Student: The target is a flavodoxin-like domain-containing protein from Spirochaetota: MNYLVAYISKTGTTEEIAKRIAKLLEERGDTVQALPISTIGELSGYDRIILGSPVNGMKALPEFDAFCKEKALASRASKDLFMVSYIFEKGRPIWKKALQKEKTRLSELLGARSAEIFGGRIDKEFPGFARFIFGTPKNLPLDIRNWEAVEAWAKDL

The starting design is a 94-residue minibinder: SEEVERVAAALRRARGLSDRDKLWVSLLSYNVANAGPPDPPYAETPSDYAFFEDIVRLRRILRRLARDPTDESLRAAARQARKVFRALREIMDI

This is the structural model for those sequences.
Amino acid sequence: MNYLVAYISKTGTTEEIAKRIAKLLEERGDTVQALPISTIGELSGYDRIILGSPVNGMKALPEFDAFCKEKALASRASKDLFMVSYIFEKGRPIWKKALQKEKTRLSELLGARSAEIFGGRIDKEFPGFARFIFGTPKNLPLDIRNWEAVEAWAKDL
Amino acid sequence: SEEVERVAAALRRARGLSDRDKLWVSLLSYNVANAGPPDPPYAETPSDYAFFEDIVRLRRILRRLARDPTDESLRAAARQARKVFRALREIMDI
Repeated sequence: MNYLVAYISKTGTTEEIAKRIAKLLEERGDTVQALPISTIGELSGYDRIILGSPVNGMKALPEFDAFCKEKALASRASKDLFMVSYIFEKGRPIWKKALQKEKTRLSELLGARSAEIFGGRIDKEFPGFARFIFGTPKNLPLDIRNWEAVEAWAKDL
Repeated sequence: SEEVERVAAALRRARGLSDRDKLWVSLLSYNVANAGPPDPPYAETPSDYAFFEDIVRLRRILRRLARDPTDESLRAAARQARKVFRALREIMDI
């Protein structure tokens, strides 16, 4: 009923996903706020907390991990998790497996009801050395967010 | 591959390597084993070629680690993996 979408975002990619989720919950008739974790002092008064982070180095951001451990766990609200990664969607299977492992770690830490990894956005095509390592082909779209997947997930929150 | 499996086994037994070092050595060993030498369309810039020199060095170190897993060969792999990881780090923020 009373939702918080708590997120961290470096380039706006994760922020836009968080705000789309909040809009869908609001349209469903729920009370919802979407807030950067840096602005959140108190977690009392929420029934459900949806937590979101982009990925760096196959891990959610350190500030997000700290927020989960130091603040989110203190709340009795039910929790849902999303992570955002271009490499998850377009990288080789080994990178997908590494990101699934991080998702599982955070989901178990939080006792999350659900957890998802969504495609992301990059500002420019990866240089050749990164494409070689990640297995991403040349000339992919820069923004690969699947808004239907985000909306389908939000429906069940 | 047999080389990747031997590296994984060595990492499981390793003492003195951080979990992060083990993760990166594991992921890079898989990718290095499956990647050929850097040729177009991958190697386009001087930075690409410099990076692939580091990959060749890493491949050599991992082959040695697979053959002879010692504390020295594990630390060499971790050091080289960190060097490769630093080059990737700035583009992994998305």

How does it sit on the target?

Tutor: Every structure and change in binding here is computed, not measured. The binder's Leu28, Phe51, Phe52 and Leu88 gather around a hydrophobic target helix bearing Phe129, Phe132, Ile133 and Phe134, and binder Asp48 hydrogen-bonds to that helix's backbone. Binder Leu27 lies against another target helix, at Ile94, Trp95 and Ala98, while the binder's tail meets nearby loops.

Student: Does the binder's Tyr30Gln variant bind less or more avidly than the start?

Tutor: More avidly, by prediction, so it becomes the incumbent, the design that further mutations build on. Both side chains rest on target Ile94 from the binder's second helix. Elsewhere, the binder's own Ile94 gains target Ile87, and binder Leu28 loses target Ile133. These shifts don't clearly explain the gain.

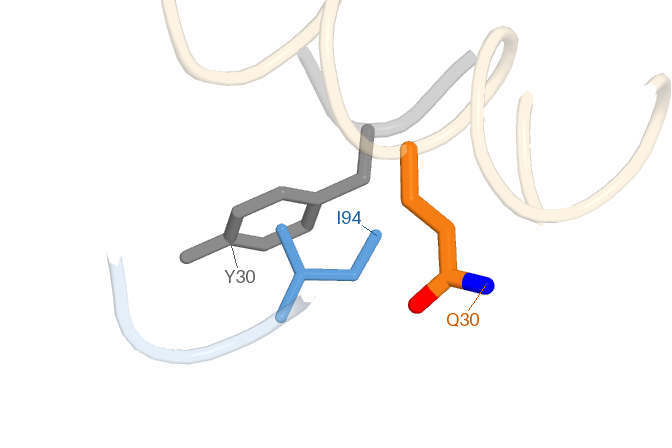
Tyr30Gln beside target Ile94, with the old side chain gray, the new one orange and target residues blue. Each close-up shows one of several predicted models, with close polar atoms joined by dashes; the description keeps to bonds found in a majority of the models.

Student: Is Ile94Val, at the binder's tip, likely to hurt the interaction?

Tutor: No, predicted binding stays about the same, and the incumbent stands. Isoleucine lies against target Ile87 and Ile122, whereas the shorter valine only grazes target Val55. That terminal packing seems to count for little.

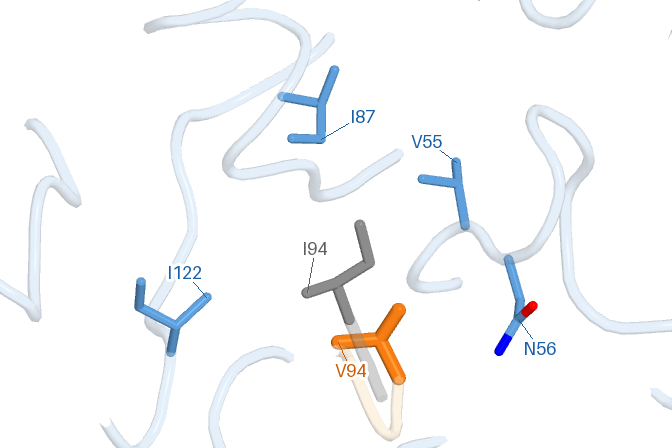
Binder Ile94Val with target Val55, Asn56, Ile87 and Ile122.

Student: Claim: Asn34Glu makes a better binder than the incumbent. Agree or disagree?

Tutor: Agree, it is predicted to bind better and is kept. The asparagine, in the second helix, has no lasting partner, while glutamate brushes target Arg92 and Ile94. A negative charge near the arginine may help, though the contact is faint.

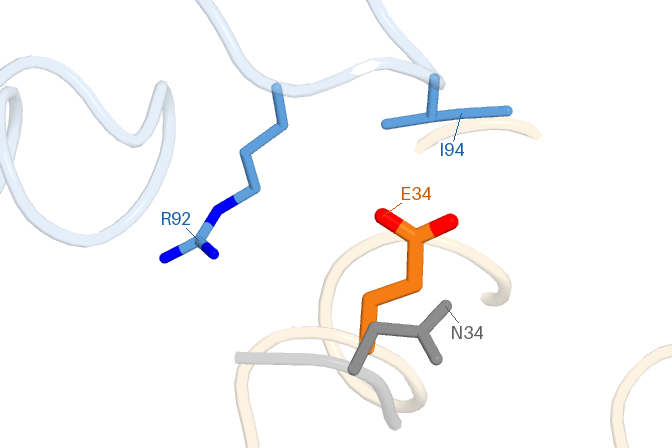
Asn34Glu with target Arg92 and Ile94.

Student: Does Asp48Pro bind less or more avidly?

Tutor: Far less avidly, by prediction, so Asp48 stays. From the third helix, the aspartate touches target Gly128 and Phe129 and hydrogen-bonds to the latter's backbone. The variant has no reliable bound structure. Proline cannot make that side-chain bond and may also strain the binder's helix.

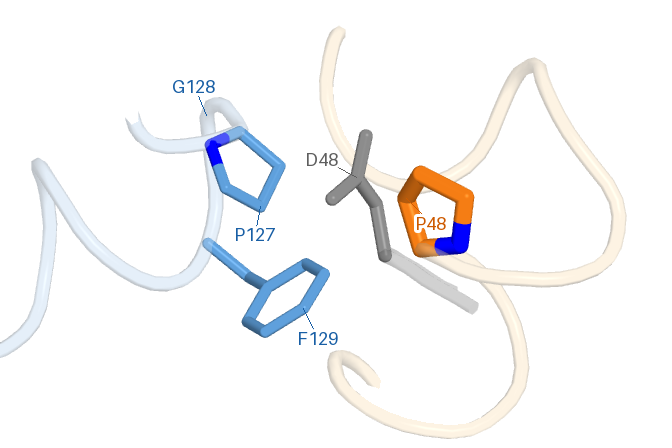
Asp48Pro with target Pro127, Gly128 and Phe129.

Student: Is Asp48Tyr likely to hurt?

Tutor: Yes, predicted binding falls sharply, and it is dropped. Again the binder cannot be placed with confidence. A small carboxylate suits the exposed backbone amides at the start of a helix, and a bulky ring probably cannot take its place against this one.

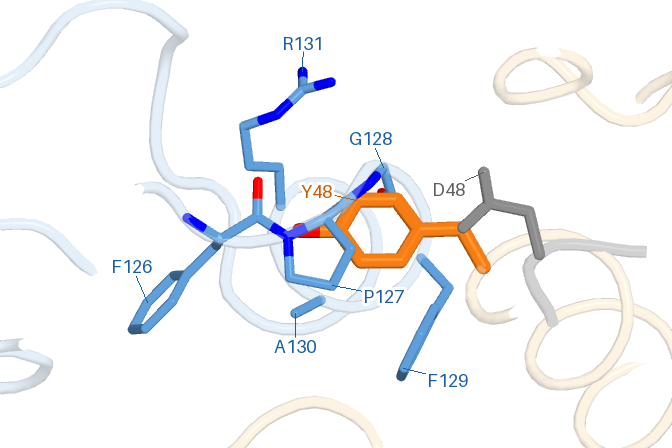
Asp48Tyr, laid onto the earlier design's pose, with target Phe126 through Arg131.

Student: Claim: Phe51Leu improves on the incumbent. Agree or disagree?

Tutor: Disagree; it is predicted to bind far worse and is set aside. The phenylalanine, in the third helix, presses against target Phe129 and Ile133. The variant's pose is too uncertain to interpret, but in this design a smaller side chain may leave that patch underfilled.

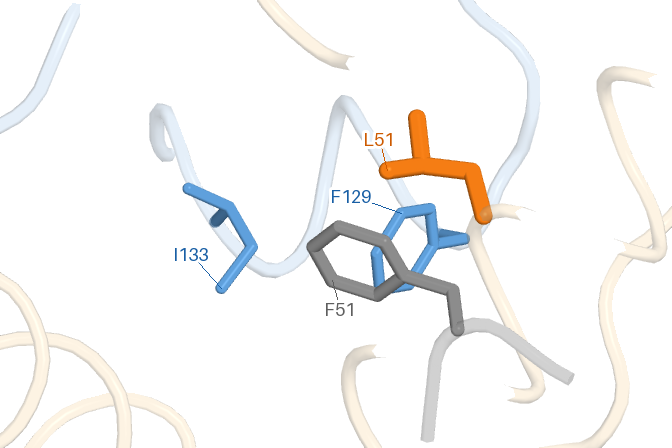
Phe51Leu with target Phe129 and Ile133.

Student: Does Trp24Thr/Leu88Ile bind less or more avidly?

Tutor: Less avidly in the prediction, so neither is kept. Trp24, in the second helix, touches target Gly57 and Trp95, and threonine holds neither. Leu88, in the fourth, reaches target Phe129, Ala130, Ile133 and Phe134, while isoleucine retains only Ile133. Binder Glu34 and Ile55 pick up target Ile94 and Phe132 respectively. Lost packing probably outweighs those gains, but neither mutation can be blamed alone.

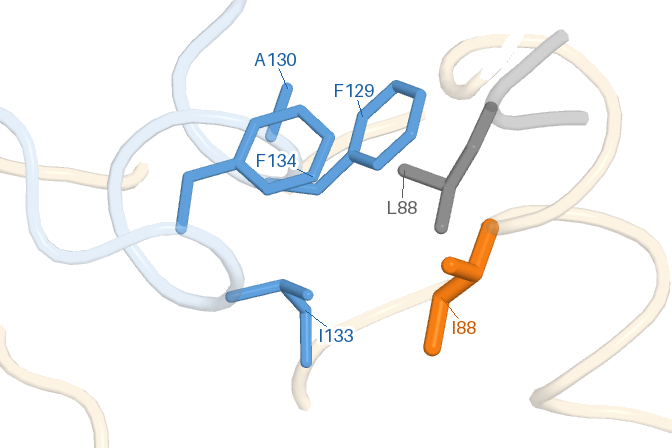
Leu88Ile with target Phe129, Ala130, Ile133 and Phe134.

Student: Would Trp24Phe alone hurt the interaction?

Tutor: No, modelled binding is about unchanged, and the incumbent remains. Phenylalanine gives up steady contact with target Gly57 and Trp95. Binder Ile55 gains target Phe132, and binder Tyr42 loses target Gly128. The tryptophan's contacts appear dispensable.

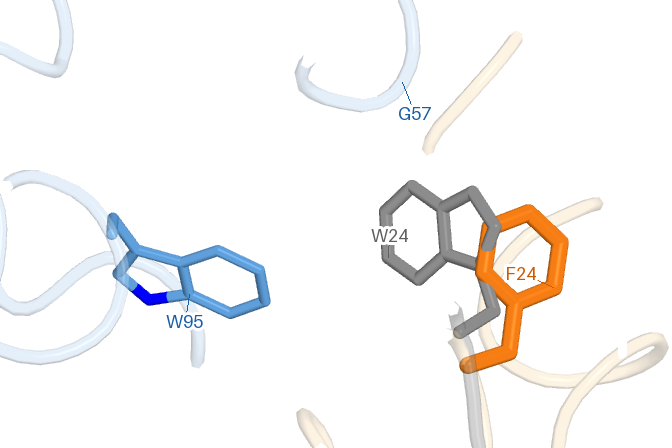
Trp24Phe with target Gly57 and Trp95.

Student: Claim: Asn31Glu/Pro38Phe is a better binder. Agree or disagree?

Tutor: Disagree; predicted binding is much worse, and both are discarded. Asn31, in the second helix, nestles against target Trp95 and Ile133, and Pro38, in the following loop, against target Phe132. No dependable pose emerges for the variant. Burying a charge or reshaping the loop could each be costly, and the pair doesn't separate them.

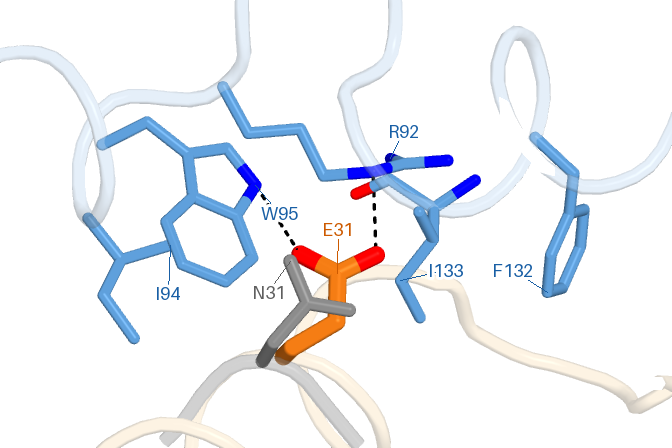
Asn31Glu with target Arg92, Ile94, Trp95, Phe132 and Ile133.

Student: Does Ile55Tyr bind less or more avidly?

Tutor: More avidly, as modelled, and it becomes the incumbent. Isoleucine, in the third helix, scarcely reaches target Ile133, whereas tyrosine settles against both Phe132 and Ile133. The longer aromatic side chain plausibly covers hydrophobic surface that was left open.

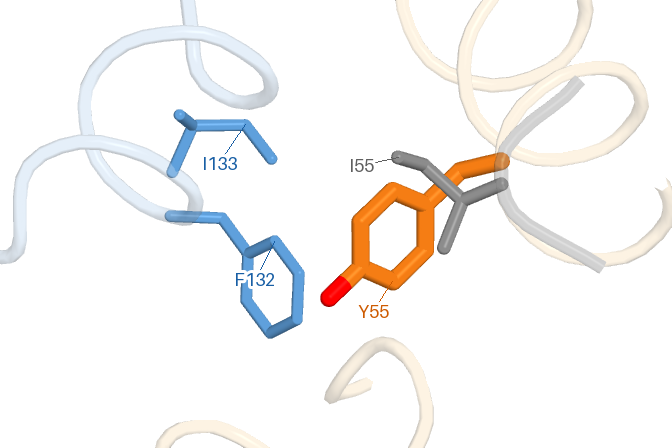
Ile55Tyr with target Phe132 and Ile133.

Student: Is Asp48Thr likely to hurt?

Tutor: Yes, weaker binding is expected, so aspartate stays. In the incumbent it hydrogen-bonds to the backbone of target Gly128 and Phe129, while threonine merely leans on Phe129. Binder Tyr42 also loses target Arg131, and binder Glu44 its salt bridge to target Lys138. Together with proline and tyrosine, this suggests that the backbone bonding matters.

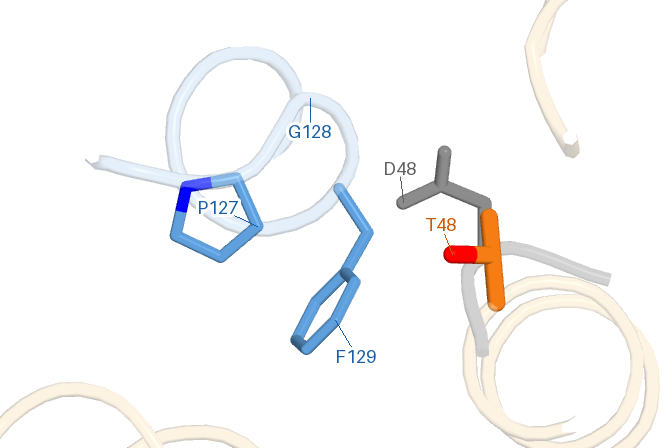
Asp48Thr with target Pro127, Gly128 and Phe129.

Student: Claim: Phe51Leu, made on the present incumbent, binds better. Agree or disagree?

Tutor: Agree, this time predicted binding improves, and it is kept. Leucine retains target Phe129 and Ile133 and adds Ala130. Binder Trp24 and Asn31 gain hydrogen bonds to the target's Gly57 backbone and Arg92 respectively, though some contacts with target Trp95 and Arg131 go. Only Ile55Tyr distinguishes this from the earlier Phe51Leu variant, so Tyr55 may supply the bulk that lets leucine work beside it.

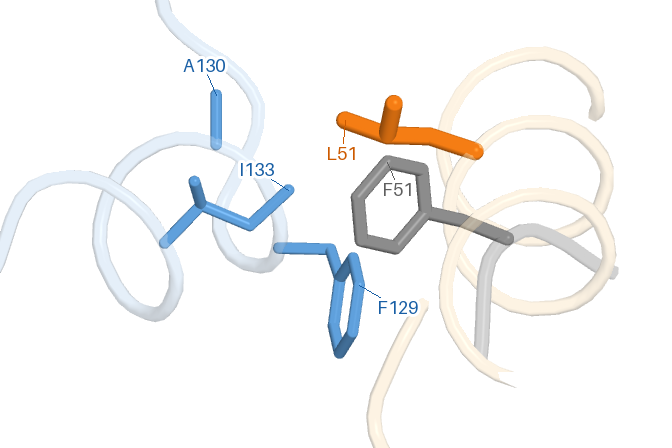
Phe51Leu with target Phe129, Ala130 and Ile133.

Student: Does Pro41Ser bind less or more avidly?

Tutor: More avidly, by prediction, and it is carried forward. The loop proline has no stable contact, while serine hydrogen-bonds to target Lys138. Nearby, binder Asp39 meets target Phe132, and binder Tyr42 bonds backbone to backbone with target Phe129, although a few contacts elsewhere lapse. Releasing proline's constraint may let the loop fit more closely.

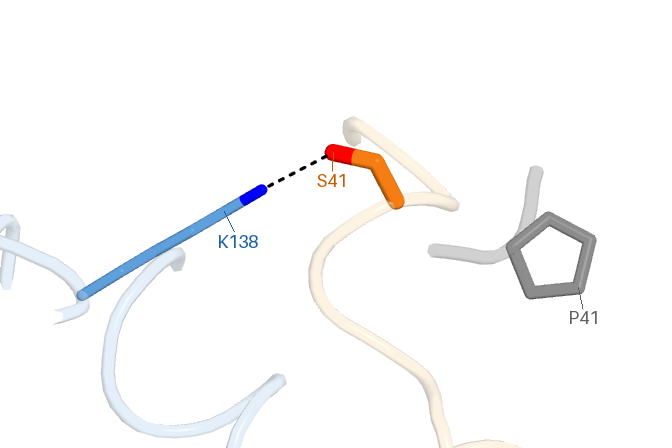
Pro41Ser, with the old binder laid onto the new pose, beside target Lys138.

Student: Would Ile91Leu hurt the interaction?

Tutor: No, computed binding is about level, and Ile91 stays. From the fourth helix, isoleucine touches target Ile122, Phe126 and Pro127, and leucine only Pro127. The contacts don't explain why that loss is tolerated.

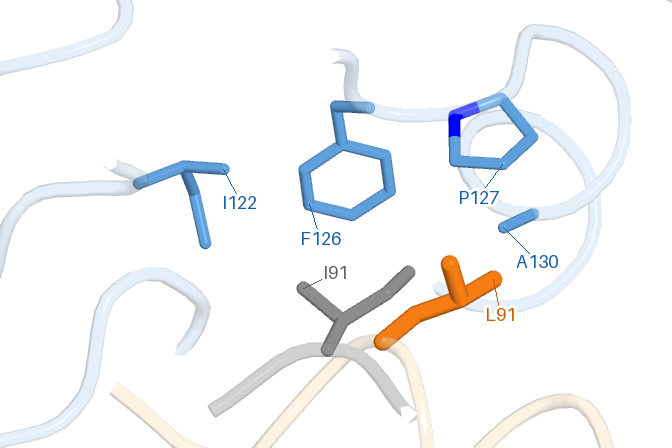
Ile91Leu with target Ile122, Phe126, Pro127 and Ala130.

Student: Claim: Gly36Val beats the incumbent. Agree or disagree?

Tutor: Disagree; it is predicted to bind worse and is dropped. The loop glycine skims target Phe132, and valine finds no steady partner. The binder's tail gains contacts, but its Glu34 and Arg89 lose hydrogen bonds to target Ile94 and Asn56 respectively. Glycine may permit a turn that branched valine resists.

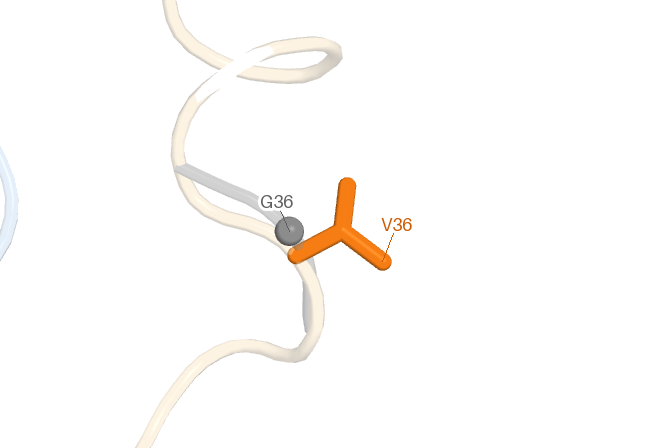
Gly36Val, with no target residue close enough to be drawn.

Student: Does Trp24Phe/Arg89Asn bind less or more avidly?

Tutor: More avidly, as predicted, and both are kept. Phe24 holds target Gly57 but gives up Met58. In the fourth helix, Arg89 hydrogen-bonds to target Asn56; asparagine still touches that residue but bonds to the Gly57 backbone instead. The backbones of binder Glu90 and Ile94 gain bonds to target Lys124 and Lys10 respectively. Trp24Phe alone is neutral on an earlier incumbent, which hints at Arg89Asn, but the changed background leaves the credit uncertain.

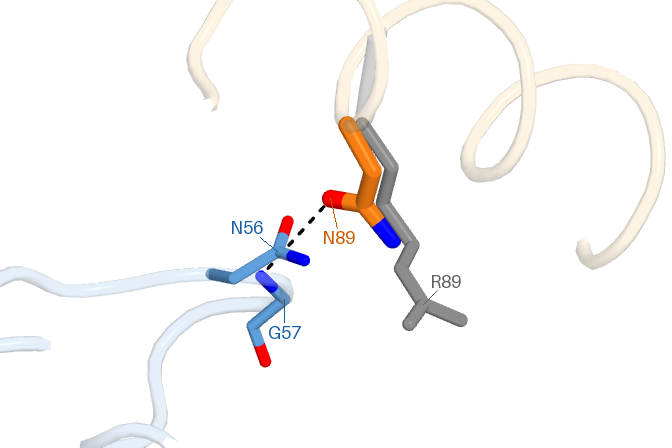
Arg89Asn with target Asn56 and Gly57.

Student: Which design ranks highest overall?

Tutor: The one carrying Trp24Phe/Tyr30Gln/Asn34Glu/Pro41Ser/Phe51Leu/Ile55Tyr/Arg89Asn. It is predicted to bind far better than the start, with a confidently modelled interface. Its sequence is: SEEVERVAAALRRARGLSDRDKLFVSLLSQNVAEAGPPDPSYAETPSDYALFEDYVRLRRILRRLARDPTDESLRAAARQARKVFRALNEIMDI

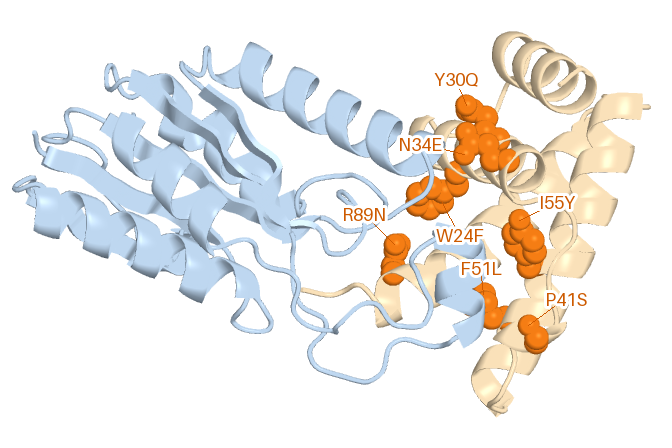
The whole final complex, with the target pale blue, the binder pale orange and side chains that differ from the start as orange spheres.

Student: What does this target want from a binder?

Tutor: The predictions favor hydrophobic cover for the target helix from Phe129 to Phe134, supplied by binder Leu51, Phe52, Tyr55 and Leu88, with Asp48 bonding to the backbone where that helix begins. Binder Leu27 and Asn31 meet target Trp95, and Gln30 and Glu34 suit the edge by target Ile94. In the binder's loop, the predictions favor glycine at 36 and serine at 41, and near target Gly57, Phe24 paired with Asn89. Binder positions 91 and 94 tolerate the conservative swaps tried.

They argue against proline, tyrosine or threonine at binder position 48, valine at 36, and the pairs Trp24Thr/Leu88Ile and Asn31Glu/Pro38Phe. Leucine at 51 is favored only with tyrosine at 55, so side chains sharing that patch are best chosen together.